# Designing a minibinder against a peptidase domain protein

The target is a peptidase S24/S26A/S26B/S26C domain-containing protein from Pseudomonadota.

Target sequence: MTQAKRIIPIQPQGVDPELDACSSAEPFALMVLGDSMEPEFIEGEIILIEPEGLATDGSFVLARLNDEWIFRQLVKHGAGWRLQALNAAYPAADISDLDAVKGVIIQKSKPGRRKATKRYVD

Starting binder sequence: SEELRRKRRLVREFVRRAIREARRRARELGFSEEQFEAVLYQLEMHIKHILRDMPEMSPEELEEYMEEALRMILHNMEKHPELFDGDREYYRRQ

Structure prediction before any mutation:
Amino acid sequence: MTQAKRIIPIQPQGVDPELDACSSAEPFALMVLGDSMEPEFIEGEIILIEPEGLATDGSFVLARLNDEWIFRQLVKHGAGWRLQALNAAYPAADISDLDAVKGVIIQKSKPGRRKATKRYVD
Amino acid sequence: SEELRRKRRLVREFVRRAIREARRRARELGFSEEQFEAVLYQLEMHIKHILRDMPEMSPEELEEYMEEALRMILHNMEKHPELFDGDREYYRRQ
Repeated sequence: MTQAKRIIPIQPQGVDPELDACSSAEPFALMVLGDSMEPEFIEGEIILIEPEGLATDGSFVLARLNDEWIFRQLVKHGAGWRLQALNAAYPAADISDLDAVKGVIIQKSKPGRRKATKRYVD
Repeated sequence: SEELRRKRRLVREFVRRAIREARRRARELGFSEEQFEAVLYQLEMHIKHILRDMPEMSPEELEEYMEEALRMILHNMEKHPELFDGDREYYRRQ
């Protein structure tokens, strides 16, 4: 029953919301690196990302922009959207649609201390 | 301090194993040299924080932390290899 699920390279050509949910595998974890999302997210914390999550105004998101992976807050801005860091030292980026958004942060935790979990999406 | 020395030895052992396992998996998955460098960077950042937090952990907590870190990286290599393409803002700022 093994399927070929390492089809790479797949270039995102828009919002990629539905890599088949049947294959399950959904949320994945990354360590927060850097200070762009302080004070809410501190380097070393583990964030859980849902690739098929619904991104809305205020969502924390993982995005692919200009060949970089970035972690930002998505907010409505004009007729489109803005990816902004919580740390004001970092510049925001305006985007016209959600193609760059690749997942929604649904929770965070401290490594080795699973009890210290905060949820961001019901 | 002898417990701390023991924990440091556990981490060194883990580091050697984690690099070996990640390299083997990268070869199996056909990762480029650039992709594997991204894997090693993420592993290195996990190790940095493991070492920082280690003094406050029991050996059992430390082992769980280390295994979680490796499991996370190996899972992402298999299921989300695109995460290892291109730059990440936080390691690119050097």

All structures and outcomes described here come from computed predictions of the interface, not from measurements.

## Round 1

Together, the binder substitutions p.Met45Glu, p.Glu68Met and p.Lys79Arg are predicted to weaken binding, so the starting design remains the parent sequence. Glu45, in helix 2, still touches target Leu33 but brings a negative charge near target Glu43, which loses its salt bridge to binder Lys48. Met68 trades a salt bridge with target Arg114 for packing against Pro111, while Arg79 only grazes the target. Charge repulsion is a plausible cause, though it is not isolated.

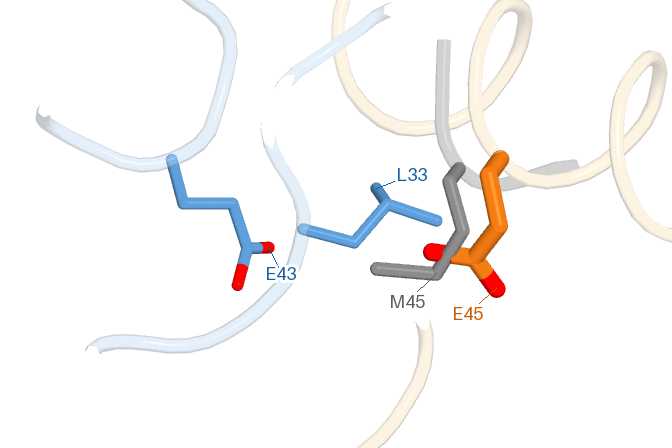
The p.Met45Glu substitution beside target Leu33 and Glu43, with the old side chain gray, the new one orange and target residues blue. Only one of the repeated predictions is pictured each time, with dashes for its possible hydrogen bonds; the text follows the consensus of the predictions, so the two can differ.

## Round 2

With p.Tyr41Gly, p.Glu68Gln and p.Asp85Lys, predicted affinity decreases, and the set is discarded. Gly41 gives up a faint contact with target Leu33, and Gln68 loses the salt bridge to target Arg114. In the binder's C-terminal loop, Lys85 rests against target Arg64 without the former backbone hydrogen bonds to Arg64 and Trp69. Any of these losses could contribute.

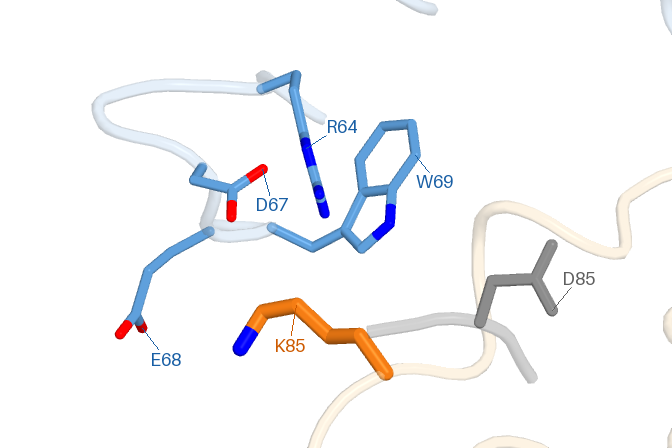
The p.Asp85Lys substitution near target Arg64, Asp67, Glu68 and Trp69.

## Round 3

The pair p.Met45Phe and p.Lys48Arg is predicted to weaken binding and is dropped. Phe45 reaches target Met31 as well as Leu33, but Arg48, although still positive, loses the salt bridge to target Glu43. The binder shifts, suggesting that helix 2 accommodates the larger side chains poorly.

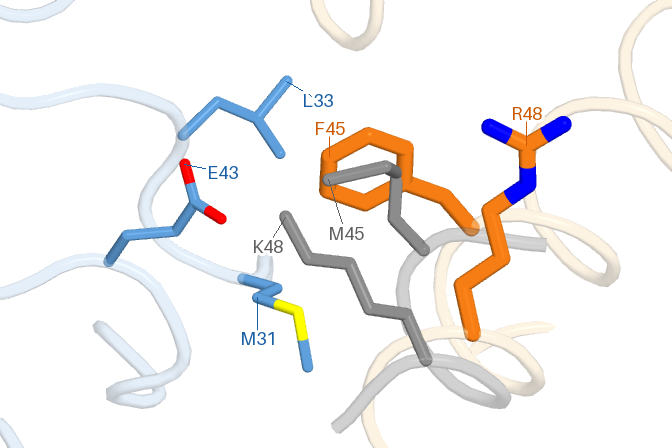
The p.Met45Phe and p.Lys48Arg substitutions with target Met31, Leu33 and Glu43.

## Round 4

On its own, p.Asp87Lys is predicted to strengthen binding, and it enters the parent sequence. This loop position keeps its main-chain hydrogen bonds to target Asp67 and Trp69 as the binder shifts. The likely benefit is electrostatic: lysine should suit the acidic neighborhood of target Asp67 and Glu68 better than aspartate does.

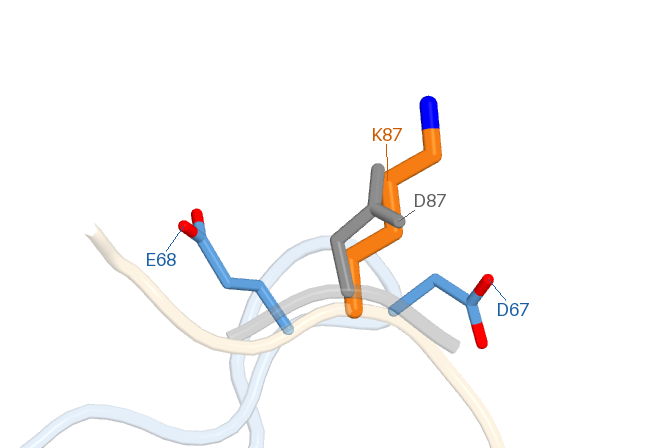
The p.Asp87Lys substitution beside target Asp67 and Glu68.

## Round 5

Combining p.His49Ser with p.Tyr65Trp decreases predicted affinity, and neither is kept. Binder His49 lies against target Met31, Glu43 and Gly44 and hydrogen-bonds to Glu43. The shorter serine hardly reaches this patch, and binder Lys48 loses its salt bridge. Trp65 preserves packing against target Pro111, making the serine the likelier cause.

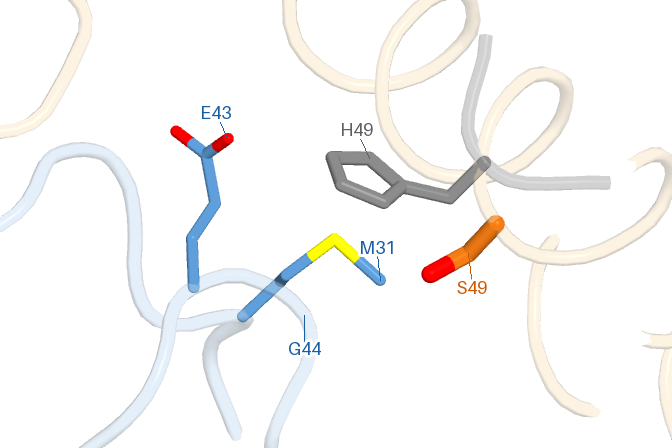
The p.His49Ser substitution with target Met31, Glu43 and Gly44.

## Round 6

After p.Glu89Phe, predicted affinity is essentially unchanged, so the parent sequence keeps Glu89. This loop glutamate contacts target Glu68, Ile70 and Tyr90 and forms a salt bridge with target Arg72. Phenylalanine instead meets target Leu30, Leu33 and Trp69, where hydrophobic packing may offset the lost interactions.

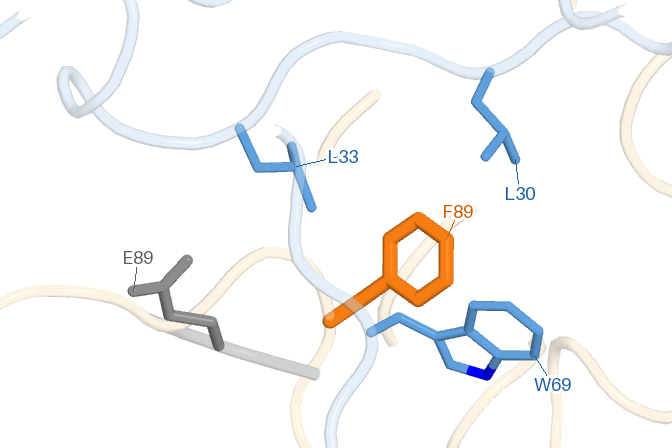
The p.Glu89Phe substitution near target Leu30, Leu33 and Trp69, with the old binder overlaid on the new pose.

## Round 7

Introducing p.Leu51Pro and p.Arg88Ile increases predicted affinity, and both are carried forward. Pro51 brushes target Gly112, whereas leucine had no stable contact. Arg88 only skimmed the target, but Ile88 settles against target Leu33. This hydrophobic pairing could explain the gain, although proline may also help by restricting its loop.

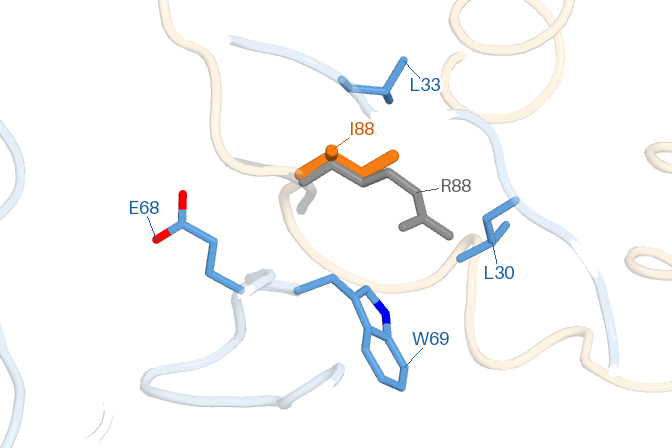
The p.Arg88Ile substitution with target Leu30, Leu33, Glu68 and Trp69.

## Round 8

The substitution p.Arg93Met is predicted to weaken binding greatly and is rejected. Arg93 has no stable partner on the target, while methionine reaches target Tyr90. Elsewhere, binder Met72 loses target Leu30 and binder Tyr91 loses target Asp35. These changes do not clearly account for so large a decline.

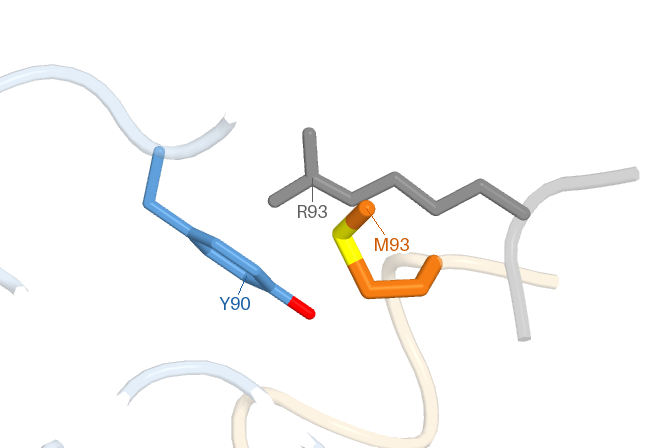
The p.Arg93Met substitution beside target Tyr90.

## Round 9

With p.Lys87Asp, predicted affinity decreases, so Lys87 stays. The main-chain hydrogen bonds to target Asp67 and Trp69 again persist, although binder Ile88 moves off target Leu33 and binder Glu64 loses its salt bridge to target Arg114. This reversal of round 4 supports the inference that the acidic patch prefers a positive neighbor.

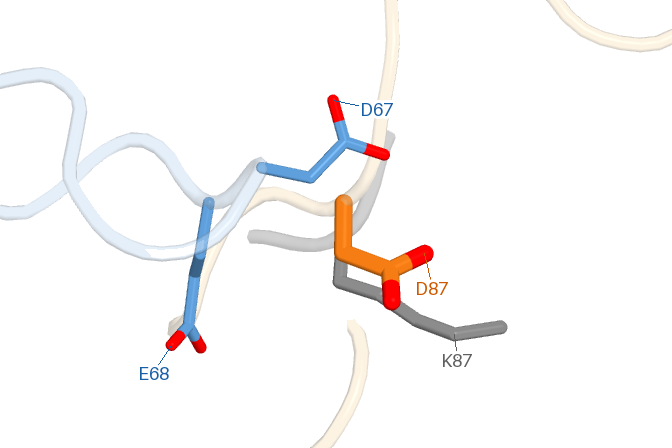
The p.Lys87Asp substitution beside target Asp67 and Glu68.

## Round 10

The combination of p.Tyr65Arg, p.Asp85Gln and p.Glu89Asp sharply decreases predicted affinity and is discarded. Arg65, in helix 3, loses the tyrosine's packing against target Pro111 and Gly112. Gln85 adds a backbone hydrogen bond to target Arg64. Asp89 retains the main-chain bond to target Trp69 but loses its packing and the salt bridge to target Arg72, perhaps because it is too short. The individual effects cannot be separated.

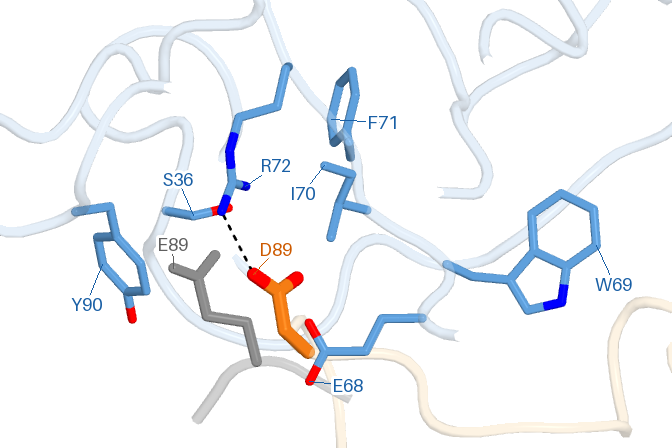
The p.Glu89Asp substitution among target residues including Glu68, Trp69, Ile70, Arg72 and Tyr90.

## Round 11

The loop substitution p.Leu83Tyr is predicted to weaken binding and is not retained. Leucine fits against target Phe28, Leu30 and Trp69. Tyrosine exchanges Phe28 for target Leu62 and adds a backbone hydrogen bond to Trp69. The smaller aliphatic side chain apparently suits this hydrophobic patch better.

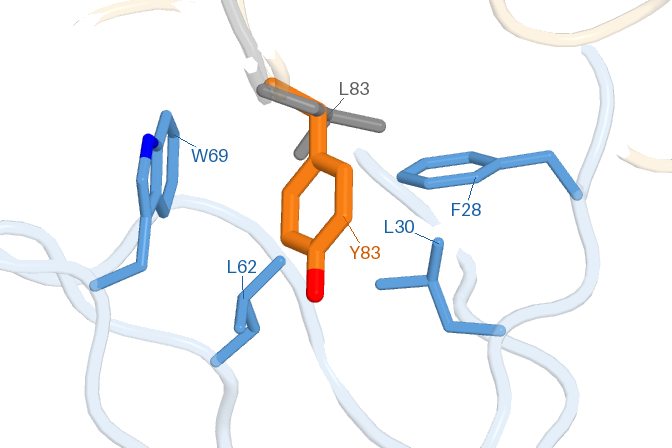
The p.Leu83Tyr substitution with target Phe28, Leu30, Leu62 and Trp69.

## Round 12

When p.Lys48Thr, p.Glu64Phe and p.Glu89Leu are combined, predicted affinity decreases steeply, and the parent sequence stands. They remove salt bridges to target Glu43, Arg114 and Arg72, respectively. Phe64 finds target Ile7 and Leu89 grazes target Trp69, which seems poor compensation for the lost charge pairs.

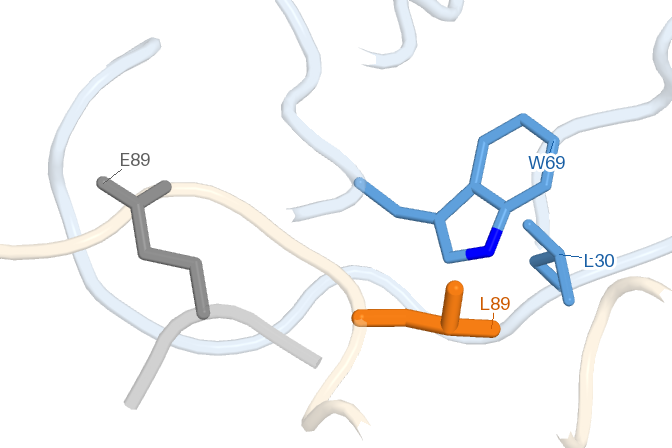
The p.Glu89Leu substitution near target Leu30 and Trp69, with the old binder overlaid on the new pose.

## Round 13

Alone, p.Met45Tyr is predicted to weaken binding greatly, so Met45 remains. Tyrosine keeps the contacts with target Leu33 and Glu43 and adds a hydrogen bond to Glu43. However, the binder shifts, its Lys48 loses the salt bridge, and its Leu83 leaves target Leu30. As in round 3, a rigid ring may fit less well than flexible methionine.

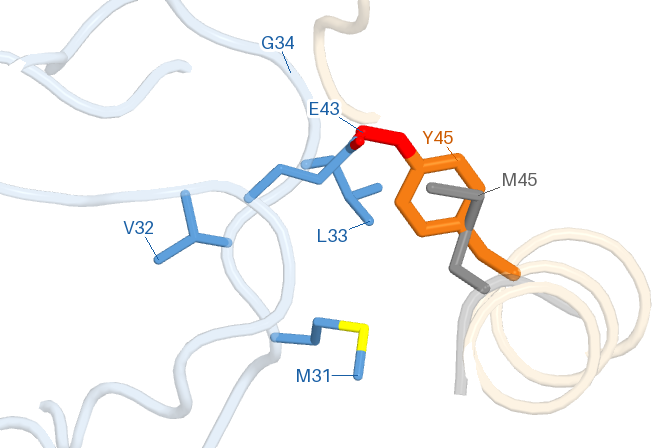
The p.Met45Tyr substitution with target Met31, Val32, Leu33, Gly34 and Glu43.

## Round 14

Together, p.Met45Phe, p.Met72Tyr and p.Ile88Asn cause a large decrease in predicted affinity and are dropped. Phe45 loses contact with target Glu43, Tyr72 loses target Leu30, and the polar Asn88 moves from target Leu33 to Trp69. Added bulk and reduced hydrophobic contact may both matter.

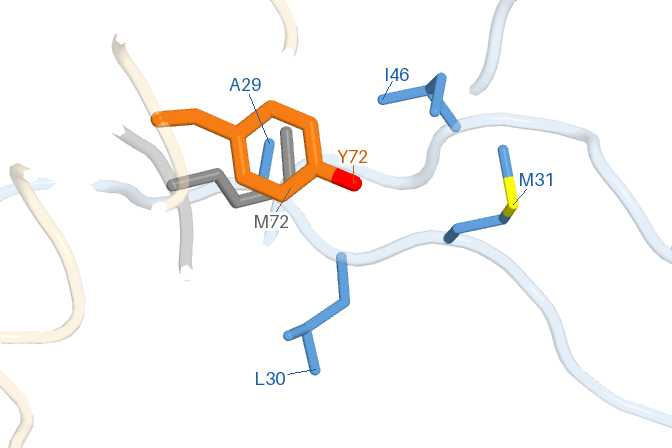
The p.Met72Tyr substitution with target Ala29, Leu30, Met31 and Ile46.

## Round 15

Together, p.Glu37Arg, p.Tyr41Phe and p.Met72Ile are predicted to strengthen binding, and all join the parent sequence. Position 37 makes no stable contact before or after, and Phe41 stays against target Leu33. Ile72 keeps target Ala29 and Ile46 but, like Tyr72, loses Leu30, so that contact appears dispensable. The binder repositions, bringing its Glu56 to target Arg113 and its Ile88 to target Trp69 while its Glu64 salt bridge breaks. The gain may reflect this overall fit and cannot be assigned to one substitution.

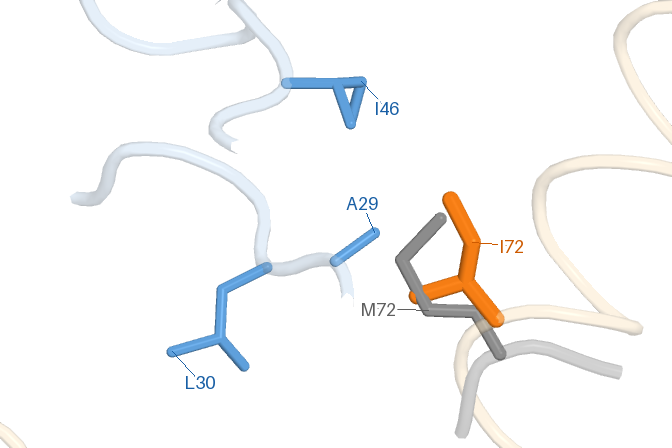
The p.Met72Ile substitution with target Ala29, Leu30 and Ile46.

## Round 16

Following p.Arg92His, predicted affinity decreases, and Arg92 is kept. Arginine lies against target Tyr90 and makes a backbone hydrogen bond to it. Histidine does neither, probably loosening the end of the binder's loop.

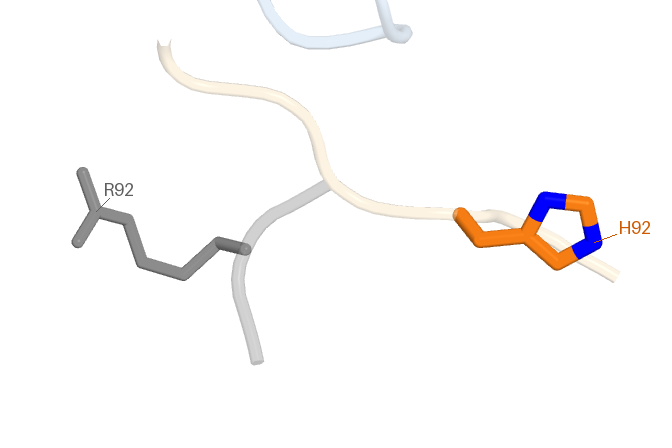
The p.Arg92His substitution, with the old binder overlaid on the new pose and no target residue close enough to draw.

## Round 17

The helix 2 substitution p.Gln42Trp is predicted to weaken binding and is rejected. Glutamine scarcely reaches target Leu30, whereas tryptophan covers target Leu30, Met31 and Leu33. Meanwhile, binder Met57, Asp85 and Ile88 lose contacts with target Gly112, Arg64 and Trp69, respectively. The large ring may gain local packing at the expense of the wider interface.

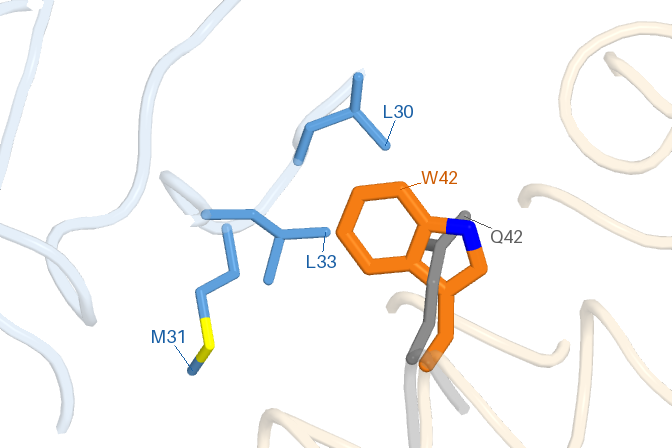
The p.Gln42Trp substitution with target Leu30, Met31 and Leu33.

## Round 18

With p.Glu82Asp, predicted affinity stays about the same, and the parent sequence is retained. Both loop residues rest against target Trp69 and make a backbone hydrogen bond to it, so the shortening seems unimportant. Binder Glu56 loses its contacts with target Arg113 without evident cost.

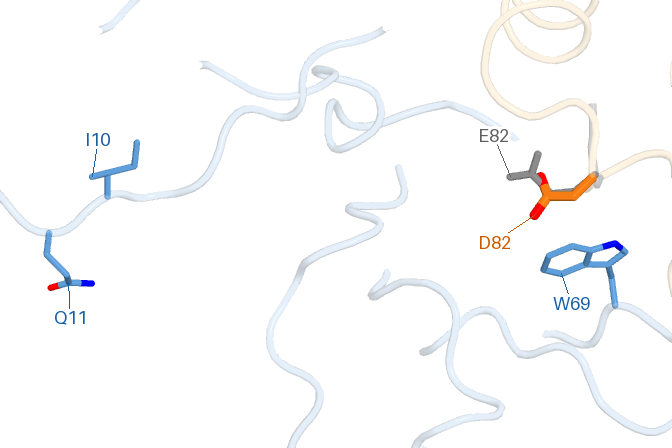
The p.Glu82Asp substitution near target Ile10, Gln11 and Trp69.

## The resulting design

The best design comes from round 15, and its predicted affinity is far higher than that of the start. It carries p.Glu37Arg, p.Tyr41Phe, p.Leu51Pro, p.Met72Ile, p.Asp87Lys and p.Arg88Ile, and its interface is modelled with confidence.

Final binder sequence: SEELRRKRRLVREFVRRAIREARRRARELGFSEEQFRAVLFQLEMHIKHIPRDMPEMSPEELEEYMEEALRIILHNMEKHPELFDGKIEYYRRQ

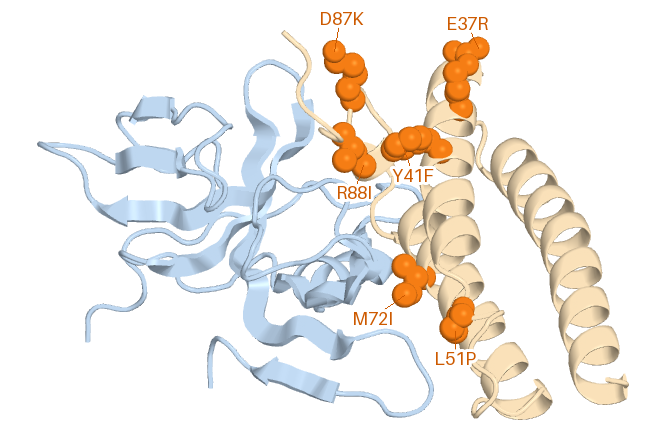
The final complex, with the target pale blue, the binder pale orange and side chains that differ from the start as orange spheres.

## What this target wants from a binder

In binder helix 2, the predictions favor hydrophobic Phe41 and flexible Met45 against target Leu33, with Lys48 and His49 as polar partners for target Glu43. In helix 3, they favor aromatic Tyr65 against target Pro111 and aliphatic Ile72 against target Ala29 and Ile46.

The binder's C-terminal loop holds target Trp69 through backbone hydrogen bonds. Here the predictions favor aliphatic residues at 83 and 88, arginine at 92 and 93, and, most clearly, lysine over aspartate at 87. Binder Glu89 pairs with target Arg72, although phenylalanine is tolerated in an earlier parent sequence.

The predictions disfavor bulky rings at binder positions 42, 45 and 83, added negative charge beside the target's acidic residues, and the removal of several salt bridges at once. They favor preserving the fit of the whole interface over gaining a single local contact.